Designing an antibody Fv against a bacterial DUF433 domain-containing protein

Target sequence: MKREQVINRDPEILGGTPVFDGTRVPVQTLIDYLKAGESVDDFLDGFPSVSREQAEAFLQLALNSALAEGDARTA

Starting Fv: VH: QVQLKQSGPGLVQPSQSLSITCTVSGFSLSEAAVHWVRQSPGKGLEWLGVIMRSGKTKYNTPFTSRLSINKDNSKSQVFFKMNSLQSNDTAIYYCARDVPDNGKEDAYWGQGTLVTVSA VL: DILLTQSPVILSVSPGERVSFSCRASQSIHDYLHWYQQRTNGSPRLLIKYADELADGIPSRFSGSGSGTDFTLSINSVESEDIADYYCQQNLFGRLTFGAGTKLELK

Co-folded model of the target and the binder:
């Protein structure tokens, strides 16, 4: 799943805050849930407009981005 | 049309249990959480807890030991039970469907149940 | 817990005046802030959802603004039927908190 299929930035939605595509739920909200000790399941239970596929794809994209940044630094 | 209708006793003896049934229509309990909130002159609006779509519950910390929320999706009913009531538990108790995350629907509250804890 | 601080405690205004209600969150809640009206002996009635969107059936004299931590509810021309208590409520993490309320009264 491509980034633009997972994350949307639209000036008309929360002033351009990154949201899960097709929703008004900030992607930061999933991160905040996890940092508070809640599970992905707990997040999806509370935010039905977000699909499991999107939430899991977002986490994979975050890992890939972190690894790509680390690779750039070491190259 | 979304509605939440409450039933249950209005007068409770000290140390007894409070039970309120919230019957919902216009939405499914498998698709929305139901919150419980009370209102008293001394504490204003106070969130008590929630039963999620999945049936998982979250309780406000002061109530964890004496609050139980359950539901029956097939009957469209949510059951609120609170044990060991004292005089400071006198309040109007509400069930509510909060504003959904889709941004397009409103919140809806039950009519409230006045609960008086007598001496 | 996310705390909501409403100010002032009481607003006294004349009919036709513009009035604003303040709600401040202890941390960013994006736009997950909703406004309620409660008239004497009434249940809470949703006015504004997600900081700035009118709920169904709410008169256009009501408006909301803000994001993050600072939020405002406004009535651009107060009517006698607007005499009530006003509460802000947040739901960012599925646990609700409410402000202590602002009472609107006529002079």
């Amino acid at each position: 799943m491509k980034r633009e299929q997972v994350i949307n930035r639209d000036p008309e939605i929360l002033g351009g805050t990154p949201v899960f595509d097709g929703t008004r739920v900030p992607v930061q909200t999933l991160i905040d849930y996890l940092k508070a000790g809640e599970s992905v399941d707990d997040f999806l239970d509370g935010f039905p407009s977000v699909s499991r596929e999107q939430a899991e794809a977002f986490l994979q994209l975050a890992l890939n981005s972190a690894l790509a940044e680390g690779d750039a630094r070491t190259a | 049309q979304v509605q939440l209708k409450q039933s249950g006793p209005g007068l409770v003896q000290p140390s007894q249990s409070l039970s309120i049934t919230c019957t919902v229509s216009g939405f499914s309990l498998s698709e929305a959480a139901v919150h419980w909130v009370r209102q008293s002159p001394g504490k204003g609006l106070e969130w008590l807890g929630v039963i999620m779509r999945s049936g998982k519950t979250k309780y406000n910390t002061p109530f964890t030991s004496r609050l139980s929320i359950n539901k029956d999706n097939s009957k469209s009913q949510v059951f609120f039970k609170m044990n060991s009531l004292q005089s400071n538990d006198t309040a109007i108790y509400y069930c509510a469907r909060d504003v959904p995350d889709n941004g397009k629907e409103d919140a809806y509250w039950g009519q409230g149940t006045l609960v008086t804890v007598s001496a | 817990d996310i705390l909501l601080t409403q100010s002032p405690v009481i607003l006294s205004v004349s009919p036709g005046e513009r009035v604003s209600f303040s709600c401040r969150a202890s941390q960013s809640i994006h736009d997950y802030l909703h406004w309620y009206q409660q008239r004497t002996n009434g249940s809470p009635r949703l006015l504004i959802k997600y900081a700035d969107e009118l709920a169904d059936g709410i008169p256009s004299r009501f408006s909301g603004s803000g994001s993050g931590t600072d939020f405002t509810l406004s009535i651009n021309s107060v009517e006698s039927e607007d005499i009530a208590d006003y509460y802000c409520q947040q739901n960012l993490f599925g646990r609700l908190t409410f402000g202590a309320g602002t009472k609107l009264e006529l002079k």

The site on this DUF433 protein spans helices and loops. It includes acidic residues (Asp32, Glu38, Asp42, Asp45), aromatic rings (Tyr33, Phe47), basic Arg24 and polar Thr29 and Ser49. Binder residues are marked HC for heavy chain or LC for light chain and numbered sequentially along each; unmarked residues belong to the target.

Every structure and binding outcome here is computed, and none is measured. Each design is built from and compared with the baseline, the best design so far, which changes only where stated.

1. LC L92M replaces a CDR-L3 leucine that only grazes Thr29, Tyr33 and Phe47. The predicted effect on binding is a probable improvement. The methionine rests against Asp32, perhaps because its longer, flexible chain reaches farther. This design becomes the baseline.

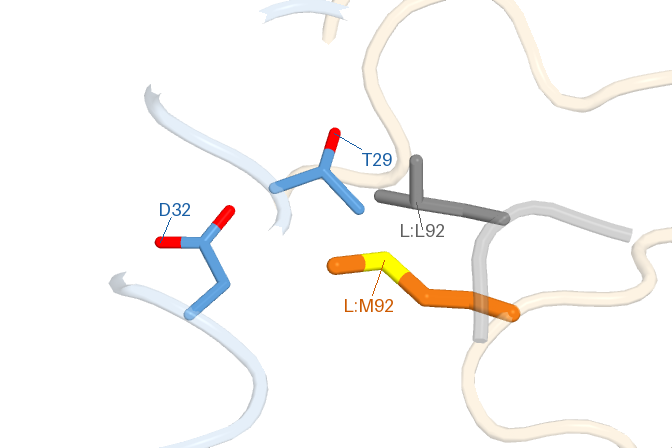
LC L92M is shown with the old side chain in gray, the new in orange, and target residues Thr29 and Asp32 in blue. Dashes in these pictures mark polar contacts in a single prediction; some don't hold up in repeat predictions, and the text doesn't count them.

2. LC D31Q replaces a CDR-L1 aspartate that touches Leu14 and forms a salt bridge with Arg24. The substitution is predicted to render the binder neither more nor less potent. Glutamine keeps the Leu14 contact, while the bridge and LC Tyr50's contact with Arg24 disappear, suggesting that neither contributes much.

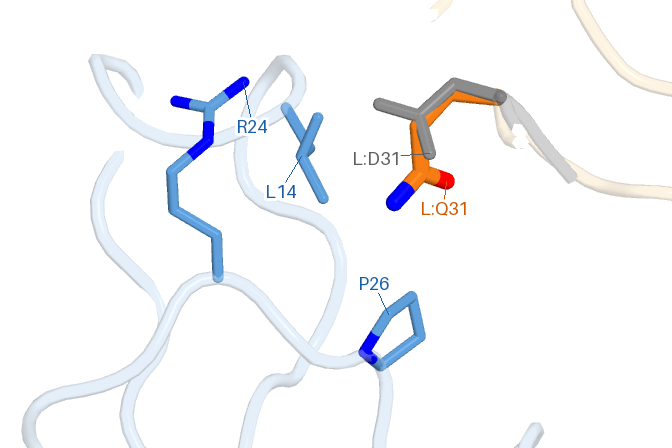
LC D31Q is shown with Leu14, Arg24 and Pro26.

3. HC R53E changes a CDR-H2 arginine that hydrogen-bonds to the Leu44 and Asp45 backbone and lies against Asp45 and Pro48. If it is introduced, binding is expected to weaken greatly. Glutamate scarcely meets the target, and HC Ser54 loses its backbone bond to Asp45. A carboxylate cannot donate arginine's hydrogen bonds and is probably repelled by Asp45.

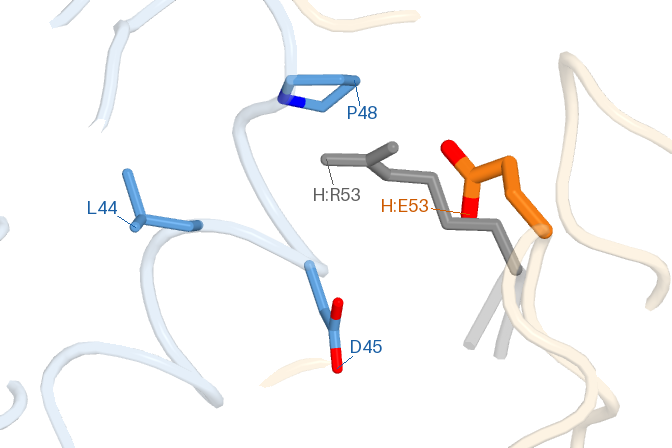
HC R53E is shown with Leu44, Asp45 and Pro48.

4. Consider HC S30T, at a CDR-H1 serine without lasting contact, together with LC G94K, at a CDR-L3 glycine that brushes Tyr33. The pair tends to improve predicted binding. The threonine remains unengaged, while the lysine lies along Gly46 and Phe47 and hydrogen-bonds to the Gly46 backbone. A backbone bond to Tyr33 passes from LC Phe93 to LC Met92. The lysine seems the likelier contributor, but neither substitution is tested alone. Both join the baseline.

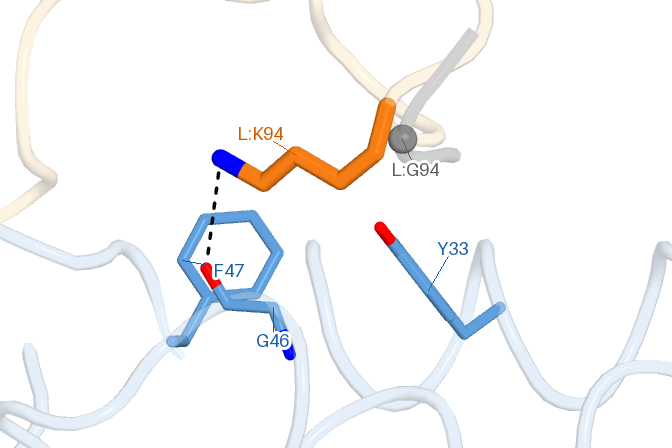
LC G94K is shown with Tyr33, Gly46 and Phe47.

5. LC Y50Q replaces a CDR-L2 tyrosine resting on Arg24. The prediction is a probable wash. Glutamine hardly reaches Arg24, and LC His30 gains contact with Pro26. The ring's contact appears dispensable or easily offset.

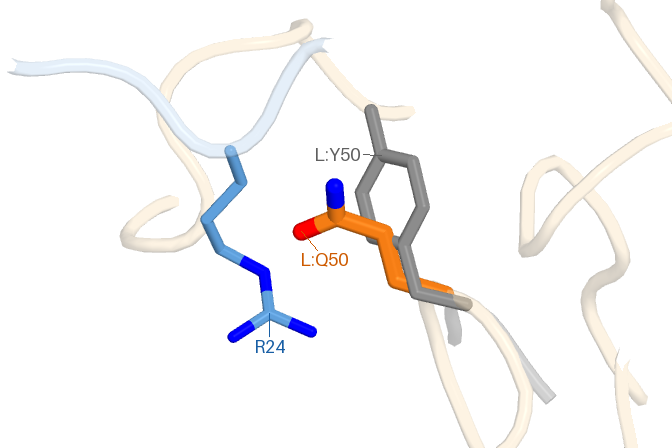
LC Y50Q is shown with Arg24.

6. HC D101E lengthens a CDR-H3 aspartate that fits against Val25, Phe47, Pro48 and Ser49, hydrogen-bonding to Ser49's backbone and side chain. It renders the modelled binder less potent. Glutamate preserves those bonds but loses Val25, and LC Tyr50 leaves Arg24. With charge unchanged, the extra length probably spoils the fit.

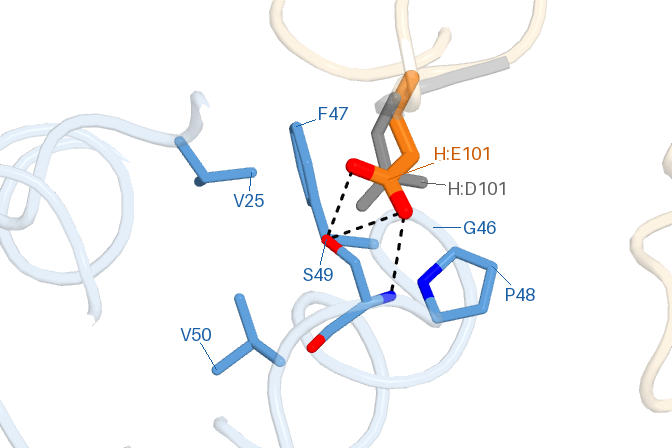
HC D101E is shown with Val25, Phe47, Pro48 and Ser49.

7. HC D101L and HC N102E replace that Ser49-bonded aspartate and its neighbor, which skims Arg24. If both are introduced, binding is predicted to weaken. The pose shifts: leucine meets Gly46 and Phe47, glutamate takes over the Ser49 bonds, and HC Ser54 loses its bonds to Asp45. The rearrangement may cost more than it recovers, though the substitutions cannot be judged separately.

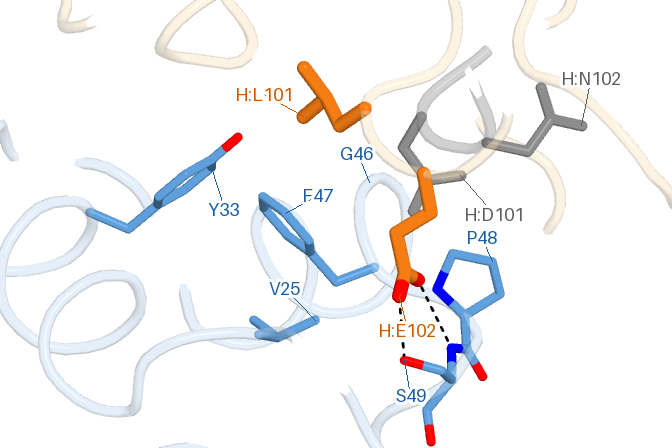
HC D101L and HC N102E are shown with Gly46, Phe47 and Ser49, with the old binder laid onto the new pose.

8. Consider HC D101E, again at the aspartate holding Ser49, with LC F93V, at a CDR-L3 phenylalanine covering Asp32, Tyr33 and Ala36. Together they worsen predicted binding severely. Glutamate again loses Val25, valine makes no lasting contact, and hydrogen bonds from LC His30 to Asp32 and LC Tyr32 to Thr29 vanish. Because HC D101E alone costs less, losing the ring probably adds to the damage.

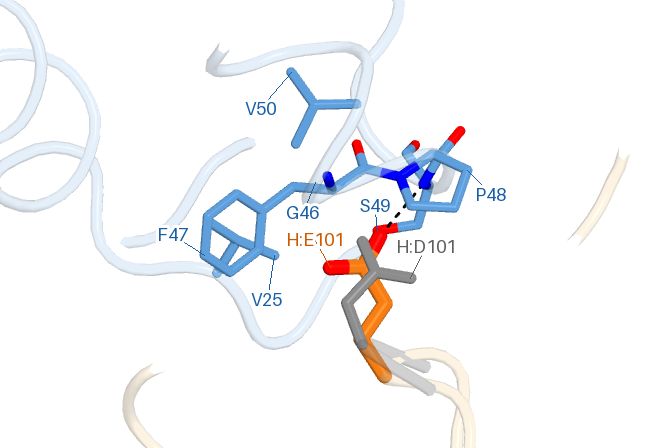
HC D101E is shown with Val25 and the stretch from Gly46 to Val50.

9. HC K58E reverses the charge of a CDR-H2 lysine salt-bridged to Glu38. The computed result is a probable impairment. Two carboxylates now lie close together and presumably repel, and LC Lys94 loses its hold on Gly46 and Phe47.

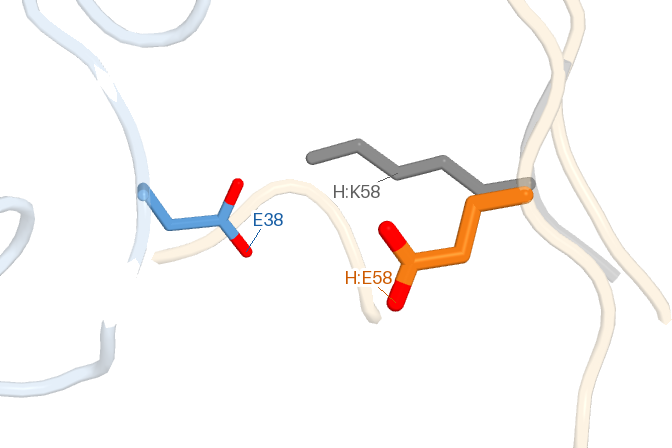
HC K58E is shown with Glu38.

10. HC K58Y exchanges the same Glu38 partner for a neutral ring. It is predicted to make the binder less potent. Tyrosine hydrogen-bonds to Asp42, while LC Lys94 abandons Gly46 and Phe47 to pair with Glu38. Both replacements suggest that a positive charge here satisfies Glu38 and helps keep LC Lys94 in place.

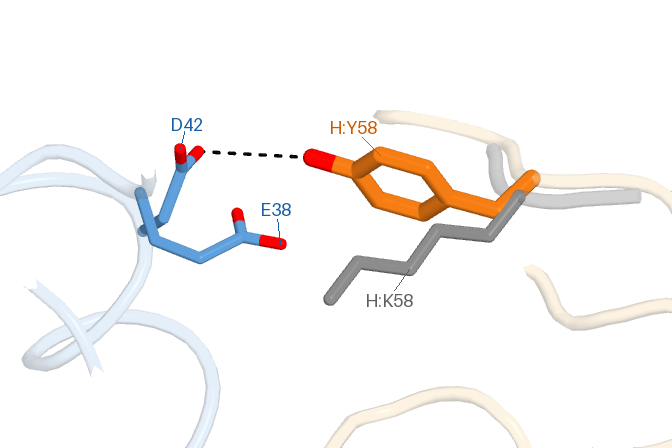
HC K58Y is shown with Glu38 and Asp42.

11. LC Y32N replaces a CDR-L1 tyrosine that bonds to Thr29 and touches Phe47, while LC F93L replaces the ring over Asp32, Tyr33 and Ala36. If both are introduced, binding is expected to weaken. Asparagine has no stable contact, and leucine misses Ala36 despite gaining a backbone bond to Tyr33. Lost aromatic surface at either position could be responsible.

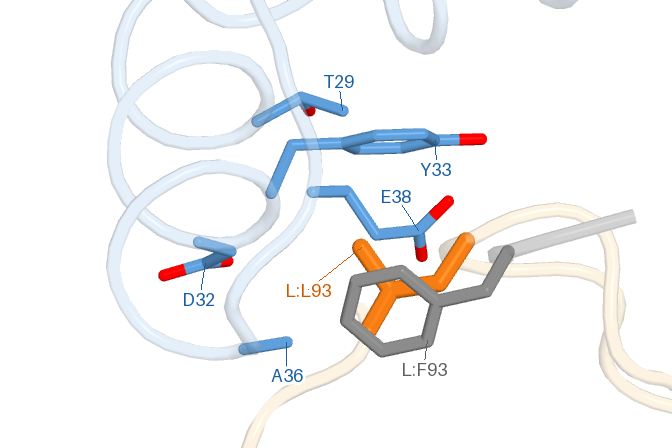
LC F93L is shown with Asp32, Tyr33 and Ala36.

12. Consider LC M92Y, where methionine touches Asp32 and bonds through its backbone to Tyr33. It tends to improve modelled binding. Tyrosine keeps that bond, settles against Thr29 and Asp32, and hydrogen-bonds to both. LC His30 trades Gln28 and Asp32 for Pro26, and LC Tyr32 gains Pro26 and a bond to the Arg24 backbone. A hydroxyl-tipped ring seems well suited to this polar helix face. This design becomes the baseline.

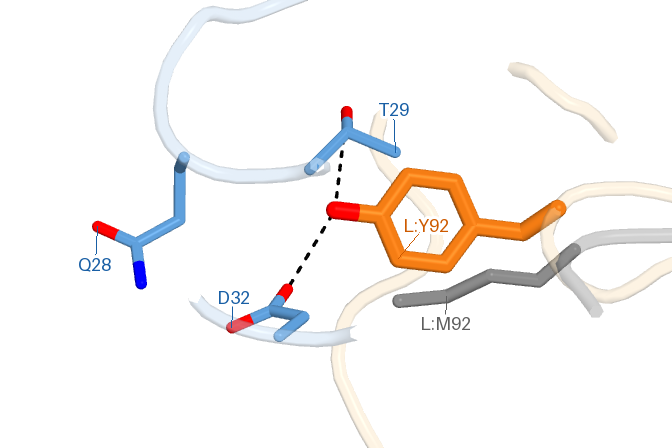
LC M92Y is shown with Gln28, Thr29 and Asp32.

13. LC F93M puts a flexible chain in place of the ring spanning Asp32, Tyr33 and Ala36. The prediction is a probable impairment. Methionine retains Asp32 and Tyr33 but, like valine and leucine, loses Ala36, suggesting that the ring's breadth matters.

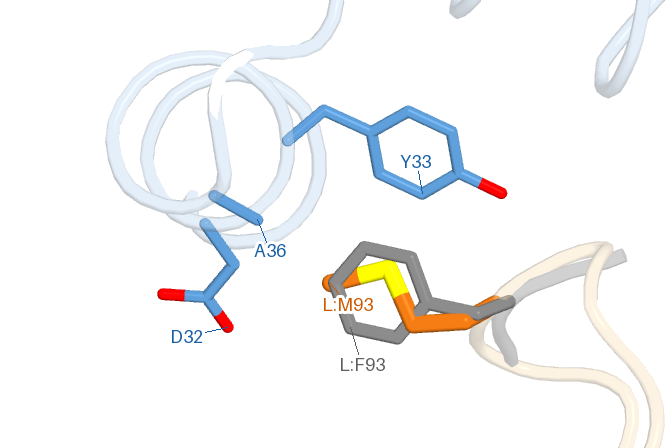
LC F93M is shown with Asp32, Tyr33 and Ala36.

14. HC D101W replaces the aspartate now nestled against Val25 and Phe47 and bonded to Ser49. It renders the binder far less potent in the prediction. Tryptophan contacts only Pro48, and HC Arg53 and HC Ser54 lose part of their grip on Asp45. Its bulk probably cannot fit where aspartate does.

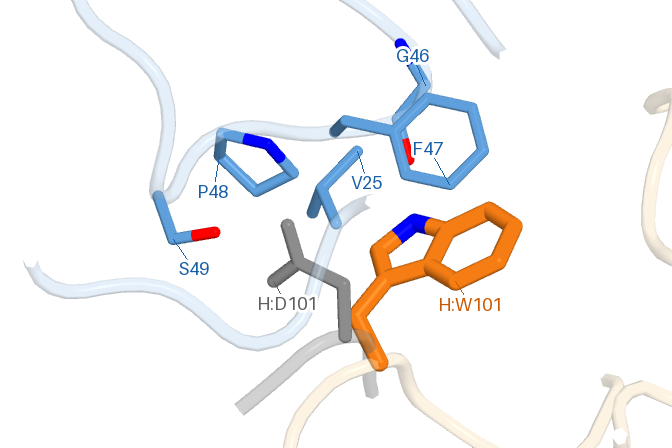
HC D101W is shown with Val25, Phe47, Pro48 and Ser49.

15. LC K94R changes the lysine lying along Gly46 and Phe47. If it is introduced, binding is predicted to weaken. Arginine keeps both contacts and adds a backbone bond to Tyr33, so the contacts do not explain the decline.

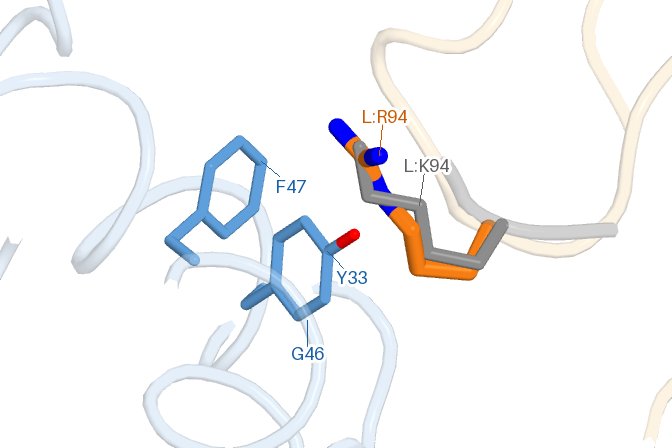
LC K94R is shown with Tyr33, Gly46 and Phe47.

16. Consider LC Y92F, which removes the hydroxyl bonded to Thr29 and Asp32. It tends to worsen predicted binding. Phenylalanine still touches Asp32 and keeps the backbone bond to Tyr33, but the side-chain bonds vanish and neighboring contacts largely revert to their pattern before design 12. The hydroxyl thus appears central to tyrosine's advantage.

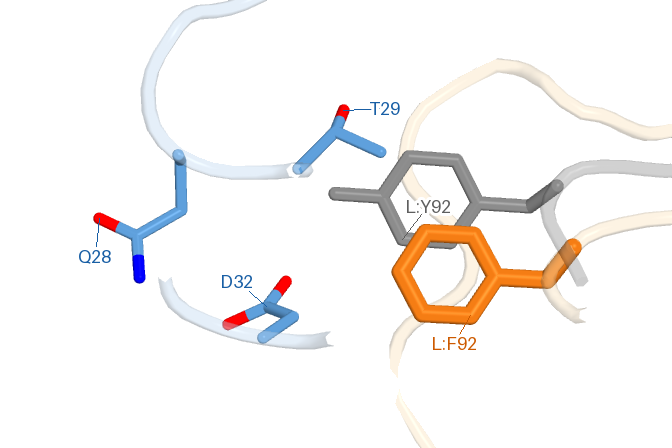
LC Y92F is shown with Gln28, Thr29 and Asp32.

17. HC G103D replaces a CDR-H3 glycine that grazes Arg24, and LC F93V removes the ring on Asp32, Tyr33 and Ala36. The computed effect is a probable large impairment. Aspartate meets Arg24, which also gains a salt bridge from LC Glu53, but valine only brushes Tyr33 and LC Tyr92 loses its backbone bond there. Design 8 casts suspicion on the valine, although it is not isolated here.

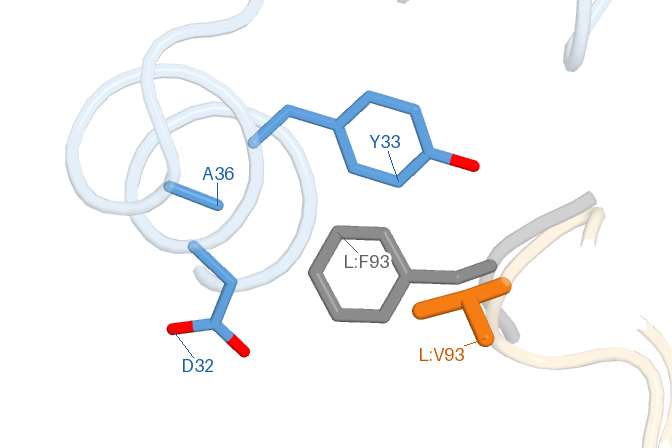
LC F93V is shown with Asp32, Tyr33 and Ala36.

18. LC H30L replaces a CDR-L1 histidine resting on Pro26. It is predicted to render the binder less potent. Leucine also rests on Pro26, and HC Asp101 regains Pro48, so the contacts leave this result unexplained.

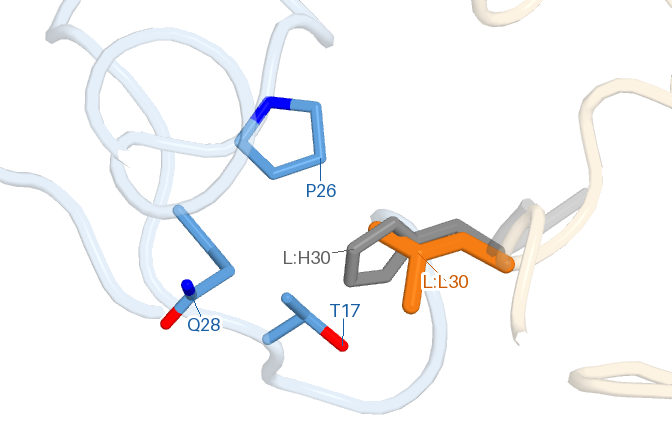
LC H30L is shown with Thr17, Pro26 and Gln28.

The best overall is design 12, which carries HC S30T, LC L92Y and LC G94K relative to the start. It is predicted to bind far better than the starting Fv, and its interface is modelled with confidence.

Final Fv: VH: QVQLKQSGPGLVQPSQSLSITCTVSGFSLTEAAVHWVRQSPGKGLEWLGVIMRSGKTKYNTPFTSRLSINKDNSKSQVFFKMNSLQSNDTAIYYCARDVPDNGKEDAYWGQGTLVTVSA VL: DILLTQSPVILSVSPGERVSFSCRASQSIHDYLHWYQQRTNGSPRLLIKYADELADGIPSRFSGSGSGTDFTLSINSVESEDIADYYCQQNYFKRLTFGAGTKLELK

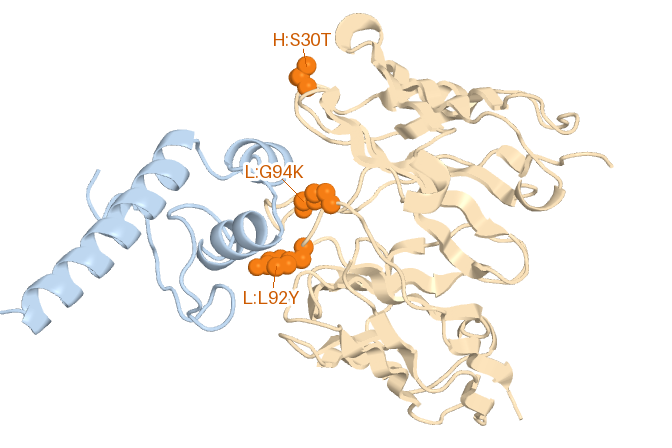
The final complex is shown with the target in pale blue, the binder in pale orange, and side chains that differ from the start as orange spheres.

On the light chain, the predictions favor a CDR-L3 that covers the helix from Thr29 to Ala36. LC Tyr92 supplies a hydroxyl for Thr29 and Asp32, and LC Phe93 a broad ring reaching Ala36. Beside them, lysine is preferred to arginine at LC 94, against Gly46 and Phe47. Histidine is preferred to leucine at LC 30, and LC Tyr32 is probably worth keeping.

On the heavy chain, they favor a short hydrogen-bond acceptor, HC Asp101, at Ser49, and donors and positive charges facing the acidic patch: HC Arg53 at the Leu44 and Asp45 backbone, and HC Lys58 at Glu38. HC Ser54 at Asp45 and HC Lys56 at Asp42 fit this pattern but are not varied.

The predictions disfavor acids at HC 53 or 58, longer or bulkier residues at HC 101, and nonaromatic replacements at LC 93. Near Arg24 they are more forgiving, accepting glutamine at either LC 31 or LC 50.